# Fitting a nanobody to an Mth938-like domain

The site on this bacterial Mth938-like domain-containing protein posed a problem of mixed chemistry. Its strands and helices exposed hydrophobic side chains beside lysine, arginine and glutamate, so a binder had to cover nonpolar surface without burying charges that lacked partners. All structures and binding effects described here were predicted by computation, not measured.

Target sequence: MQIAQDTDDSFYKIKCYEKSHIQINEMNYDTSLILSPEKLIAPWEVDLQKLSVHDFELIQALNPKIFLLGTGEKALLPPADIINFFLKLKIGIEFMTTAAACRTFNVLASEKRKVVAGLII

Starting nanobody: QVQLVESGGGLVQPGRSLRLSCAASGYDFPFARMAWYRQAPGKQRELVASIIIGVGPDYADSVKGRFTISRDNGKNTVYLQMNSLKPEDTAVYYCNVRFMGYWGQGTQVTVSS

Computed backbone of the complex, before any changes:
């Protein structure tokens, strides 16, 4: 089997986001999920009303430079202990609507940057 | 440590233009969101414009069509082009990145005859 090199090396690309649905490549997802260019974790068992550091511990193994938190229909500030968890790991965390996080992920991933998105729906 | 330095403010007559700049240092990765806020005397700080990588700009209604936000992704530098300035645009303008609430010291813009 021969693998052709592609200048756009992203394995996972978010094709669209609609209320409660995310299309990634050829598949549709209706749960919250974690996404890197190389790995997809679904479902992500997370409750936006009750976020804890435990919900984010798996991000450490993915070793991103930036973590994008999509907080649904509104950009919501995560609790301080979650922000501090990422600061201690020297991982940038930014929060935004899930729709915005999808678009930002695609650009950063296409630039071959170490990005992970946590997309809450 | 992240530092934000605003520049480009000043005193101008109504109808004139200013260009604000904000350079961010201390973080070796692009900020996904950069924004401009302003605070007029006796008022609360308000969002003027923001820009998100992959999404583009968003503006307060009071500045749409007059102000343009842009960024240099390679330098974590954000700009605010302010055209057709009005006396009500008089304020201290602050650069902001959403993560950790980093703010600069602000730059004064005064629009007066």
């Amino acid at each position: 089997m021969q693998i052709a090199q592609d200048t756009d090396d992203s394995f996972y690309k978010i094709k669209c986001y609609e209320k409660s649905h995310i299309q990634i490549n050829e598949m549709n997802y209706d749960t919250s999920l974690i996404l890197s260019p190389e790995k997809l974790i679904a479902p992500w068992e997370v409750d936006l009303q009750k976020l804890s550091v435990h919900d984010f511990e798996l991000i450490q193994a993915l070793n991103p430079k930036i973590f994008l938190l999509g907080t649904g229909e509104k950009a919501l500030l995560p609790p301080a202990d979650i922000i501090n968890f990422f600061l201690k790991l020297k991982i940038g965390i930014e929060f935004m609507t899930t729709a915005a996080a999808c678009r930002t992920f695609n650009v950063l991933a296409s630039e071959k940057r170490k990005v992970v998105a946590g997309l809450i729906i | 440590q992240v530092q934000l330095v605003e520049s480009g403010g000043g005193l101008v007559q109504p109808g004139r233009s200013l260009r604000l700049s904000c350079a961010a240092s201390g973080y070796d990765f692009p900020f996904a969101r950069m924004a401009w806020y302003r605070q007029a005397p006796g008022k609360q700080r308000e969002l003027v414009a923001s820009i998100i990588i992959g999404v583009g700009p968003d503006y307060a209604d009071s500045v749409k069509g007059r102000f343009t936000i842009s960024r240099d992704n390679g330098k974590n530098t954000v700009y605010l082009q302010m055209n057709s300035l009005k006396p009500e645009d008089t304020a201290v303008y602050y650069c902001n990145v959403r993560f950790m609430g980093y703010w600069g010291q602000g730059t004064q813009v005064t629009v007066s005859s």

Numbering is sequential along each chain and follows no antibody scheme. Of the nanobody's three binding loops, CDR1 initially lay against target Lys65, Ile66, Glu94 and Arg113, CDR2 against the target helix spanning Ala100 to Leu108, and CDR3 against target Leu87, Ile93 and Phe95. Each nanobody mutant was made from and compared with the reference, the best design up to that point.

## 1. F99N

Phe99 in CDR3 packed against target Leu87 and Ile93. With asparagine there, predicted affinity was higher, and the mutant became the reference. Asn99 rested on target Phe95, while binder Arg98 lost its packing on that ring and binder Met100 left target Leu87. A smaller, neutral polar residue may have let the loop settle more favorably.

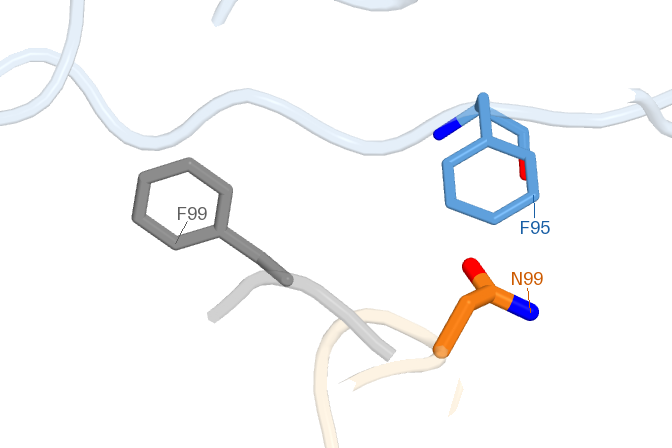
F99N beside target Phe95, with the old binder laid onto the new pose (old side chain gray, new orange, target blue). In every panel, a dashed line is a polar contact in that particular model; the description keeps to bonds found in a majority of the models.

## 2. A32W/R33K

Ala32 and Arg33 in CDR1 both made backbone hydrogen bonds to target Glu94. The double mutant had far lower predicted affinity and could not be placed reliably on the target. Tryptophan may have crowded the closely approaching chains, although its effect was not separated from the lysine's.

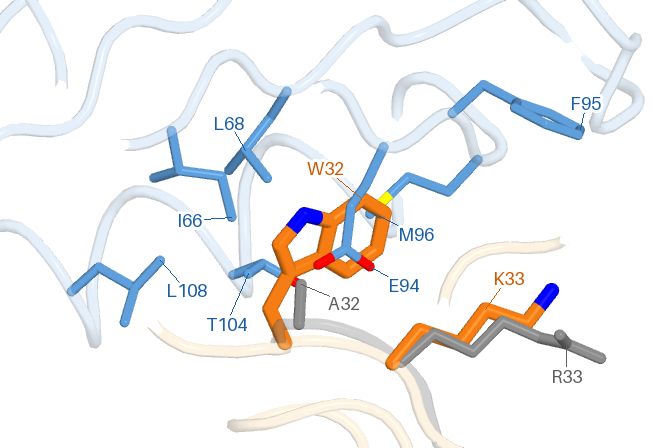
A32W/R33K laid onto the earlier pose, near target Glu94, Phe95 and Met96.

## 3. F31M

Binder Phe31 only grazed target Glu94. Methionine lowered predicted affinity sharply and left the binding geometry uncertain. So slight a contact did not explain the loss; the ring may instead have supported the shape of CDR1.

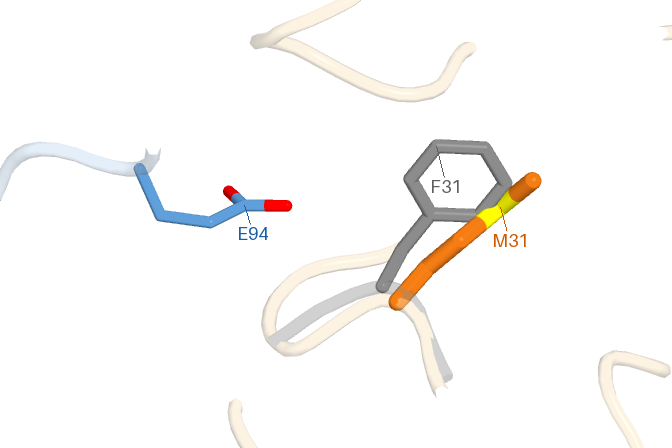
F31M beside target Glu94.

## 4. D28T

Asp28 in CDR1 formed a salt bridge with target Lys65. Predicted affinity was much lower with threonine, and no dependable model of the complex emerged. The cause could have been the lost negative charge or a β-branched side chain in the loop, so the bridge itself was not necessarily essential.

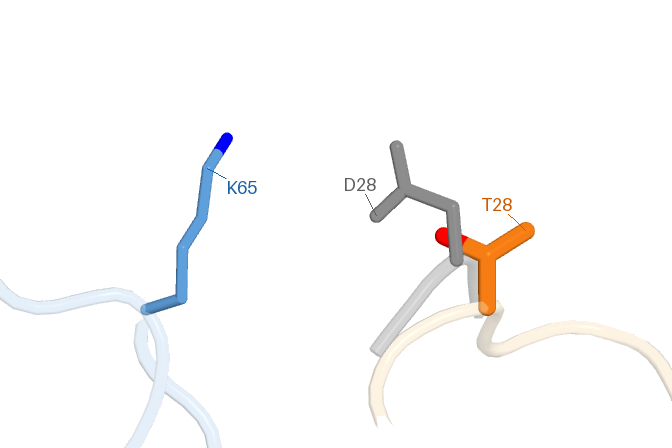
D28T beside target Lys65.

## 5. A32G/Y102H

Binder Ala32 made a backbone hydrogen bond to target Glu94, while Tyr102 in CDR3 brushed target Leu87. Together, the mutations gave far lower predicted affinity and no well-defined complex. Glycine may have loosened a segment that needed order for hydrogen bonding, but the histidine could also have contributed.

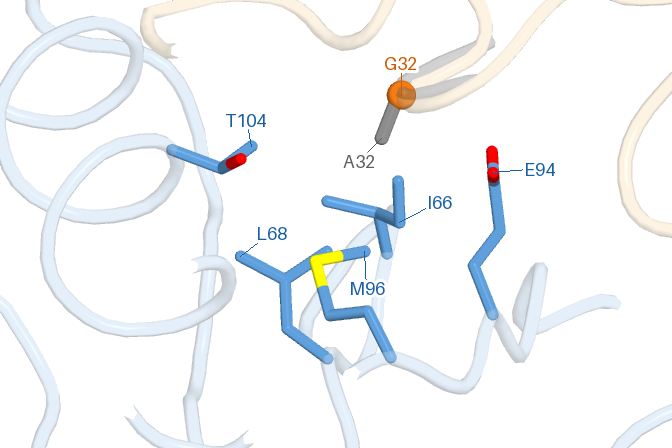
A32G laid onto the earlier pose, near target Leu68, Glu94 and Met96.

## 6. R33L/N99D

Binder Arg33 had a backbone hydrogen bond to target Glu94, and binder Asn99 lay against target Phe95. Predicted affinity fell steeply, and the nanobody's position became uncertain. Both mutations made the binder more negative, which may have been unfavorable near that glutamate.

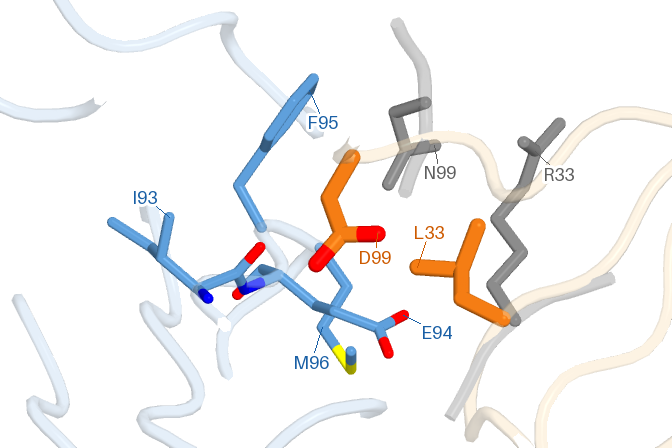
R33L/N99D laid onto the earlier pose, along target Ile93 to Met96.

## 7. Y27V/G54A

Tyr27 in CDR1 hydrogen-bonded to the backbone of target Lys65, and Gly54 in CDR2 made a backbone hydrogen bond to target Arg103. This mutant was far lower in predicted affinity, with no trustworthy bound structure. Valine lacks tyrosine's reach and hydroxyl, and alanine disfavors some backbone angles open to glycine; either could have been responsible.

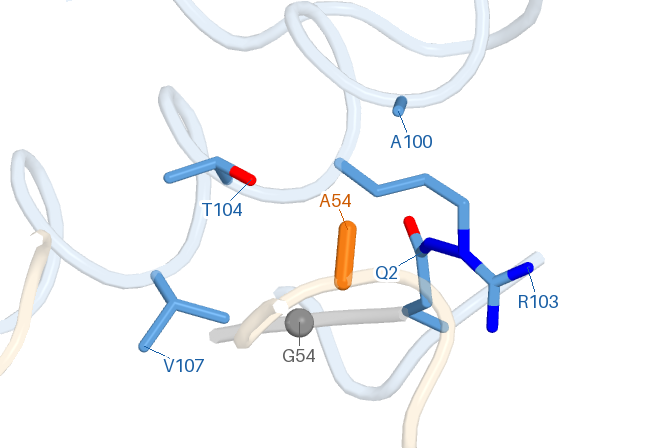
G54A laid onto the earlier pose, near target Arg103, Thr104 and Val107.

## 8. F29I/I53V

Binder Phe29 touched target Lys65, Ile66, Arg113 and Lys114. Binder Ile53 covered target Thr104, Val107 and Leu108, with a backbone hydrogen bond to the threonine. Predicted affinity was much lower after the two mutations, and new contacts could not be assigned. Both replacements were smaller but still nonpolar, suggesting that hydrophobicity alone was insufficient at one or both positions.

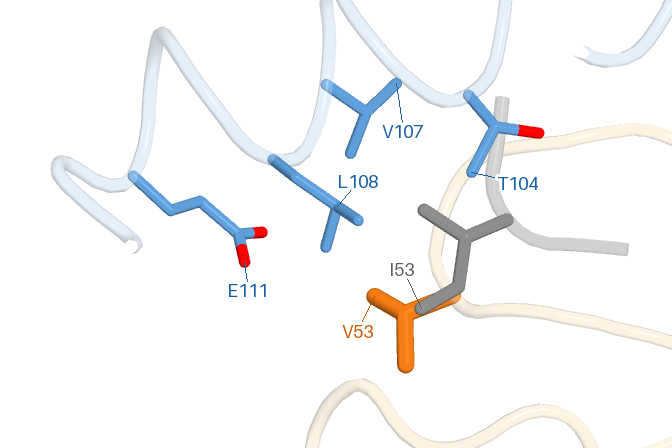
I53V beside target Thr104, Val107, Leu108 and Glu111.

## 9. D28E/V55N

Binder Asp28 was salt-bridged to target Lys65, and Val55 in CDR2 rested on target Ala100 and Arg103. The pair raised predicted affinity, and both mutations entered the reference alongside F99N.

Asn55 kept valine's packing and added hydrogen bonds to target Arg103, Thr104 and the backbone of Ala100, while binder Ile52 gained contact with target Met96. Glu28 had no stable partner, binder Tyr27 lost its bond to target Lys65, and binder Phe29 left target Lys114. An amide can both donate and accept hydrogen bonds, and those of Asn55 plausibly outweighed the losses, though neither mutation was tested alone.

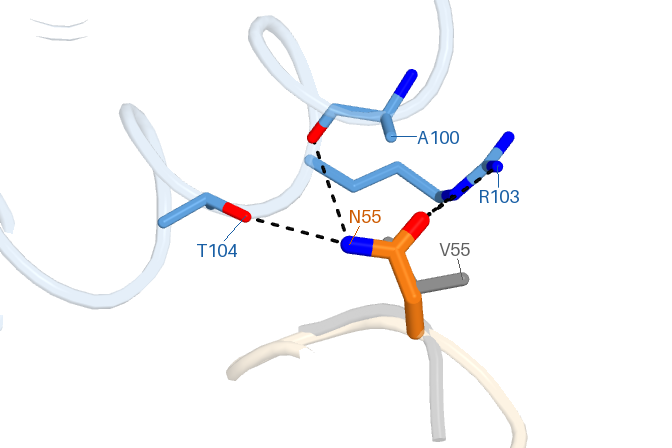
V55N beside target Ala100, Arg103 and Thr104.

## 10. N99Y

In the new reference, binder Asn99 both packed against target Phe95 and hydrogen-bonded to its backbone. Tyrosine made predicted affinity far lower. The nanobody shifted, bringing Tyr99 onto target Thr104 and Val107 and taking binder Phe29 off target Ile66 and Arg113. The large ring probably could not fit where the amide had been.

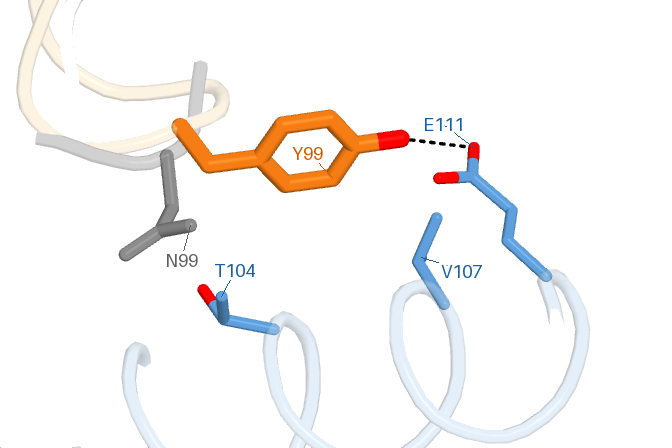
N99Y near target Thr104, Val107 and Glu111, with the old binder laid onto the new pose.

## 11. N99R

Binder Asn99, the partner of target Phe95, was next changed to arginine. Predicted affinity dropped greatly, and no clear binding mode remained. A long, charged side chain apparently could not stand in for a compact, neutral one.

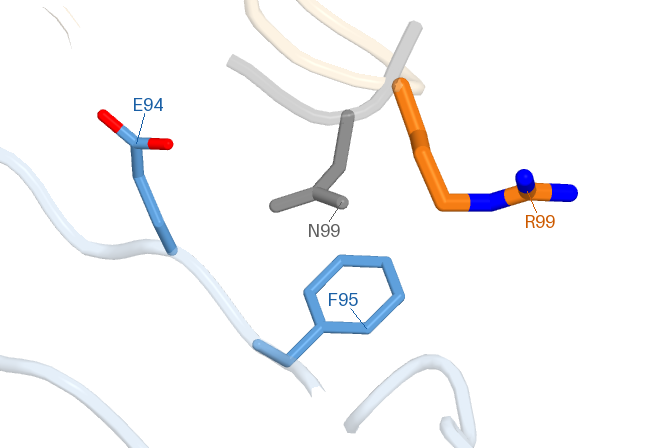
N99R laid onto the earlier pose, near target Glu94 and Phe95.

## 12. A32D/I53N

Binder Ala32 and Ile53 made backbone hydrogen bonds to target Glu94 and Thr104, respectively, and the isoleucine also packed against target Thr104 and Val107. The mutant's predicted affinity was far lower and its placement unreliable. Aspartate may have repelled the glutamate, or asparagine may have covered the helix's nonpolar face poorly.

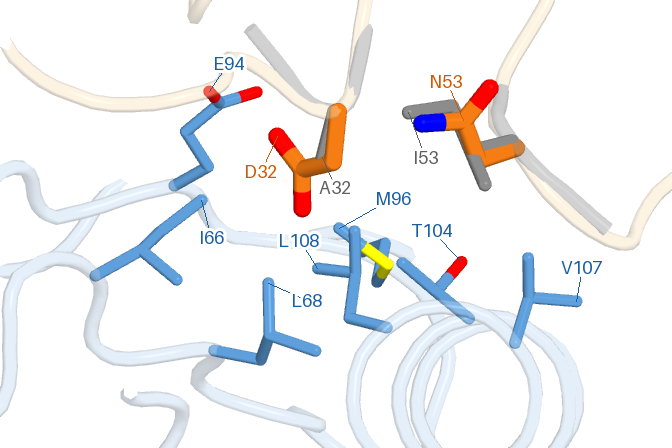
A32D/I53N laid onto the earlier pose, near target Glu94, Thr104 and Val107.

## 13. Y27R

Binder Tyr27 now made only glancing contact with target Lys65 and Gly92. Arginine gave much lower predicted affinity. Arg27 found no lasting partner, and binder Ile53 lost its packing on target Thr104. A positive charge near the lysine may have been unfavorable, or the ring may have helped organize CDR1.

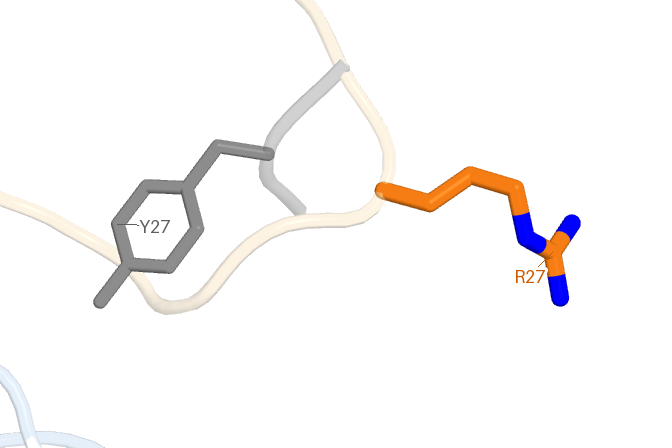
Y27R, with the old binder laid onto the new pose and no target residue close enough to draw.

## 14. F31L

Leucine replaced binder Phe31, which lay just within reach of target Glu94. Predicted affinity was far lower, and the complex could not be modelled with confidence. As with methionine, a nonpolar replacement was not enough, hinting at a structural role for the flat ring.

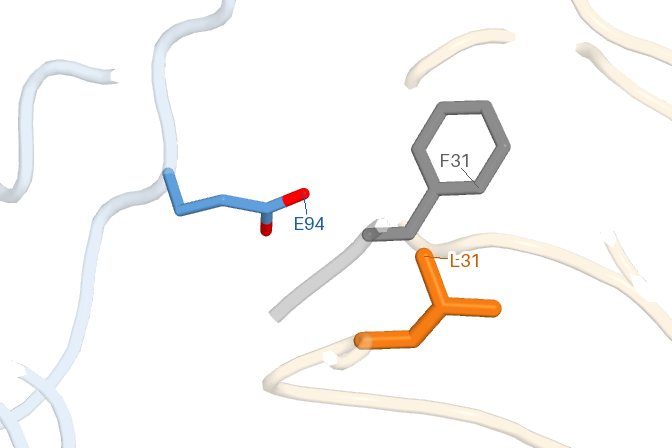
F31L beside target Glu94.

## 15. F29E

Binder Phe29 sat against target Lys65, Ile66 and Arg113. Predicted affinity was higher with glutamate, and this mutant became the reference. Glu29 still packed against the lysine and isoleucine, and it formed a salt bridge with the arginine. Its methylene groups likely preserved some nonpolar contact while its carboxylate complemented the basic patch.

Elsewhere, binder Tyr27 regained its bond to the backbone of target Lys65 and packed against target Gly92. Binder Arg98 gained contact with target Glu94, while binder Asn99 lost its hydrogen bond to target Phe95.

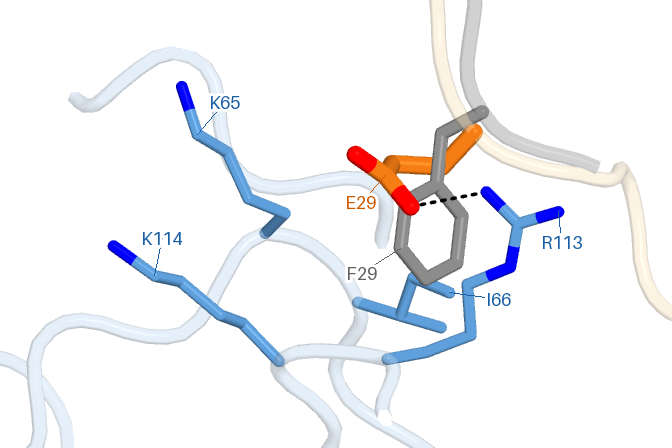
F29E beside target Lys65, Ile66, Arg113 and Lys114.

## 16. F31N

Binder Phe31 still only skimmed target Glu94. Changing it to asparagine left predicted affinity far lower. Asn31 kept that faint contact, but binder Tyr27 lost its bond to target Lys65, and both it and binder Arg98 came off target Gly92. These indirect losses fitted the idea that the ring held other binder residues in place.

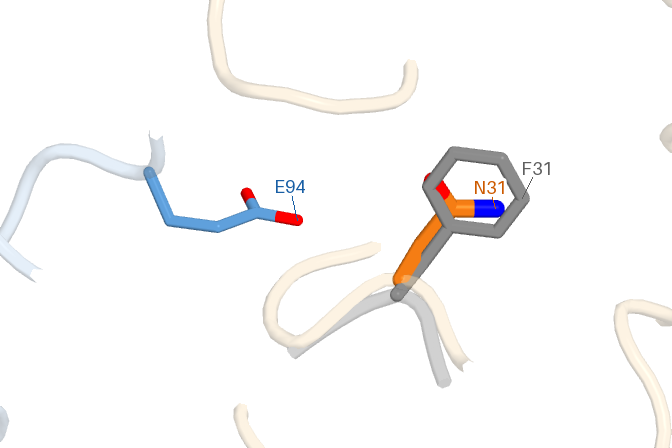
F31N beside target Glu94.

## 17. E29N/I52M

Binder Glu29 paired with target Arg113 and touched target Lys65 and Ile66, while Ile52 in CDR2 lay on target Met96. The two mutations lowered predicted affinity greatly, leaving no reliable bound arrangement. Neutral asparagine could not have kept the salt bridge, and flexible methionine may have packed less well, but their shares were unresolved.

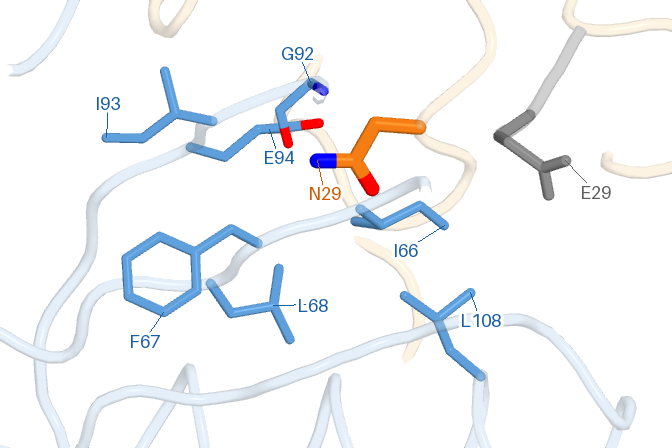
E29N laid onto the earlier pose, near target Ile66, Gly92 and Glu94.

## What the predictions favored

The best design was mutant 15, carrying D28E/F29E/V55N/F99N. Its predicted affinity was far higher than the starting nanobody's, and its interface was modelled with confidence.

Final sequence: QVQLVESGGGLVQPGRSLRLSCAASGYEEPFARMAWYRQAPGKQRELVASIIIGNGPDYADSVKGRFTISRDNGKNTVYLQMNSLKPEDTAVYYCNVRNMGYWGQGTQVTVSS

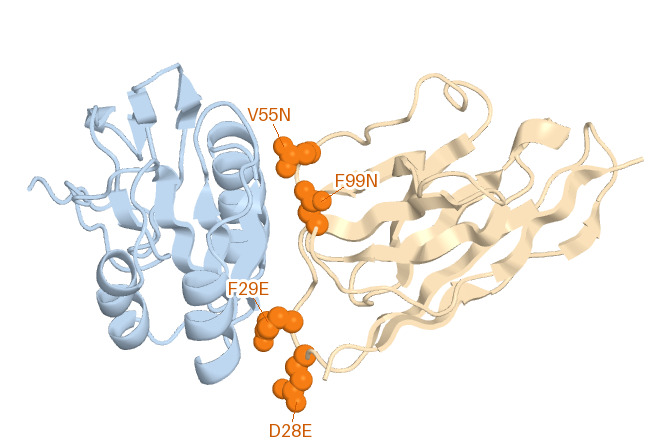
The final complex, with the target pale blue, the binder pale orange and the side chains that differ from the start as orange spheres.

In CDR1, the predictions favored glutamate at binder position 29, facing target Arg113, and tyrosine at 27, reaching the backbone of target Lys65. They also favored keeping binder Phe31 despite its scant contact, along with binder Ala32 and Arg33, which made backbone hydrogen bonds to target Glu94.

In CDR2, the favored design placed nonpolar Ile52 on target Met96 and Ile53 on the target helix, followed by Gly54 and a hydrogen-bonding amide at 55. Evidence for these positions, as for 32 and 33, came only from double mutants. In CDR3, a small, neutral amide at 99 suited target Phe95, while binder Arg98 packed against target Gly92 and Glu94, and binder Met100 covered target Ile83, Ile93 and Phe95.

The predictions argued against bulky residues at binder position 99, arginine at 27, threonine in place of an acidic residue at 28, and removal of the ring at 31. Less certainly, they disfavored replacing alanine at 32 or shortening isoleucine at 53.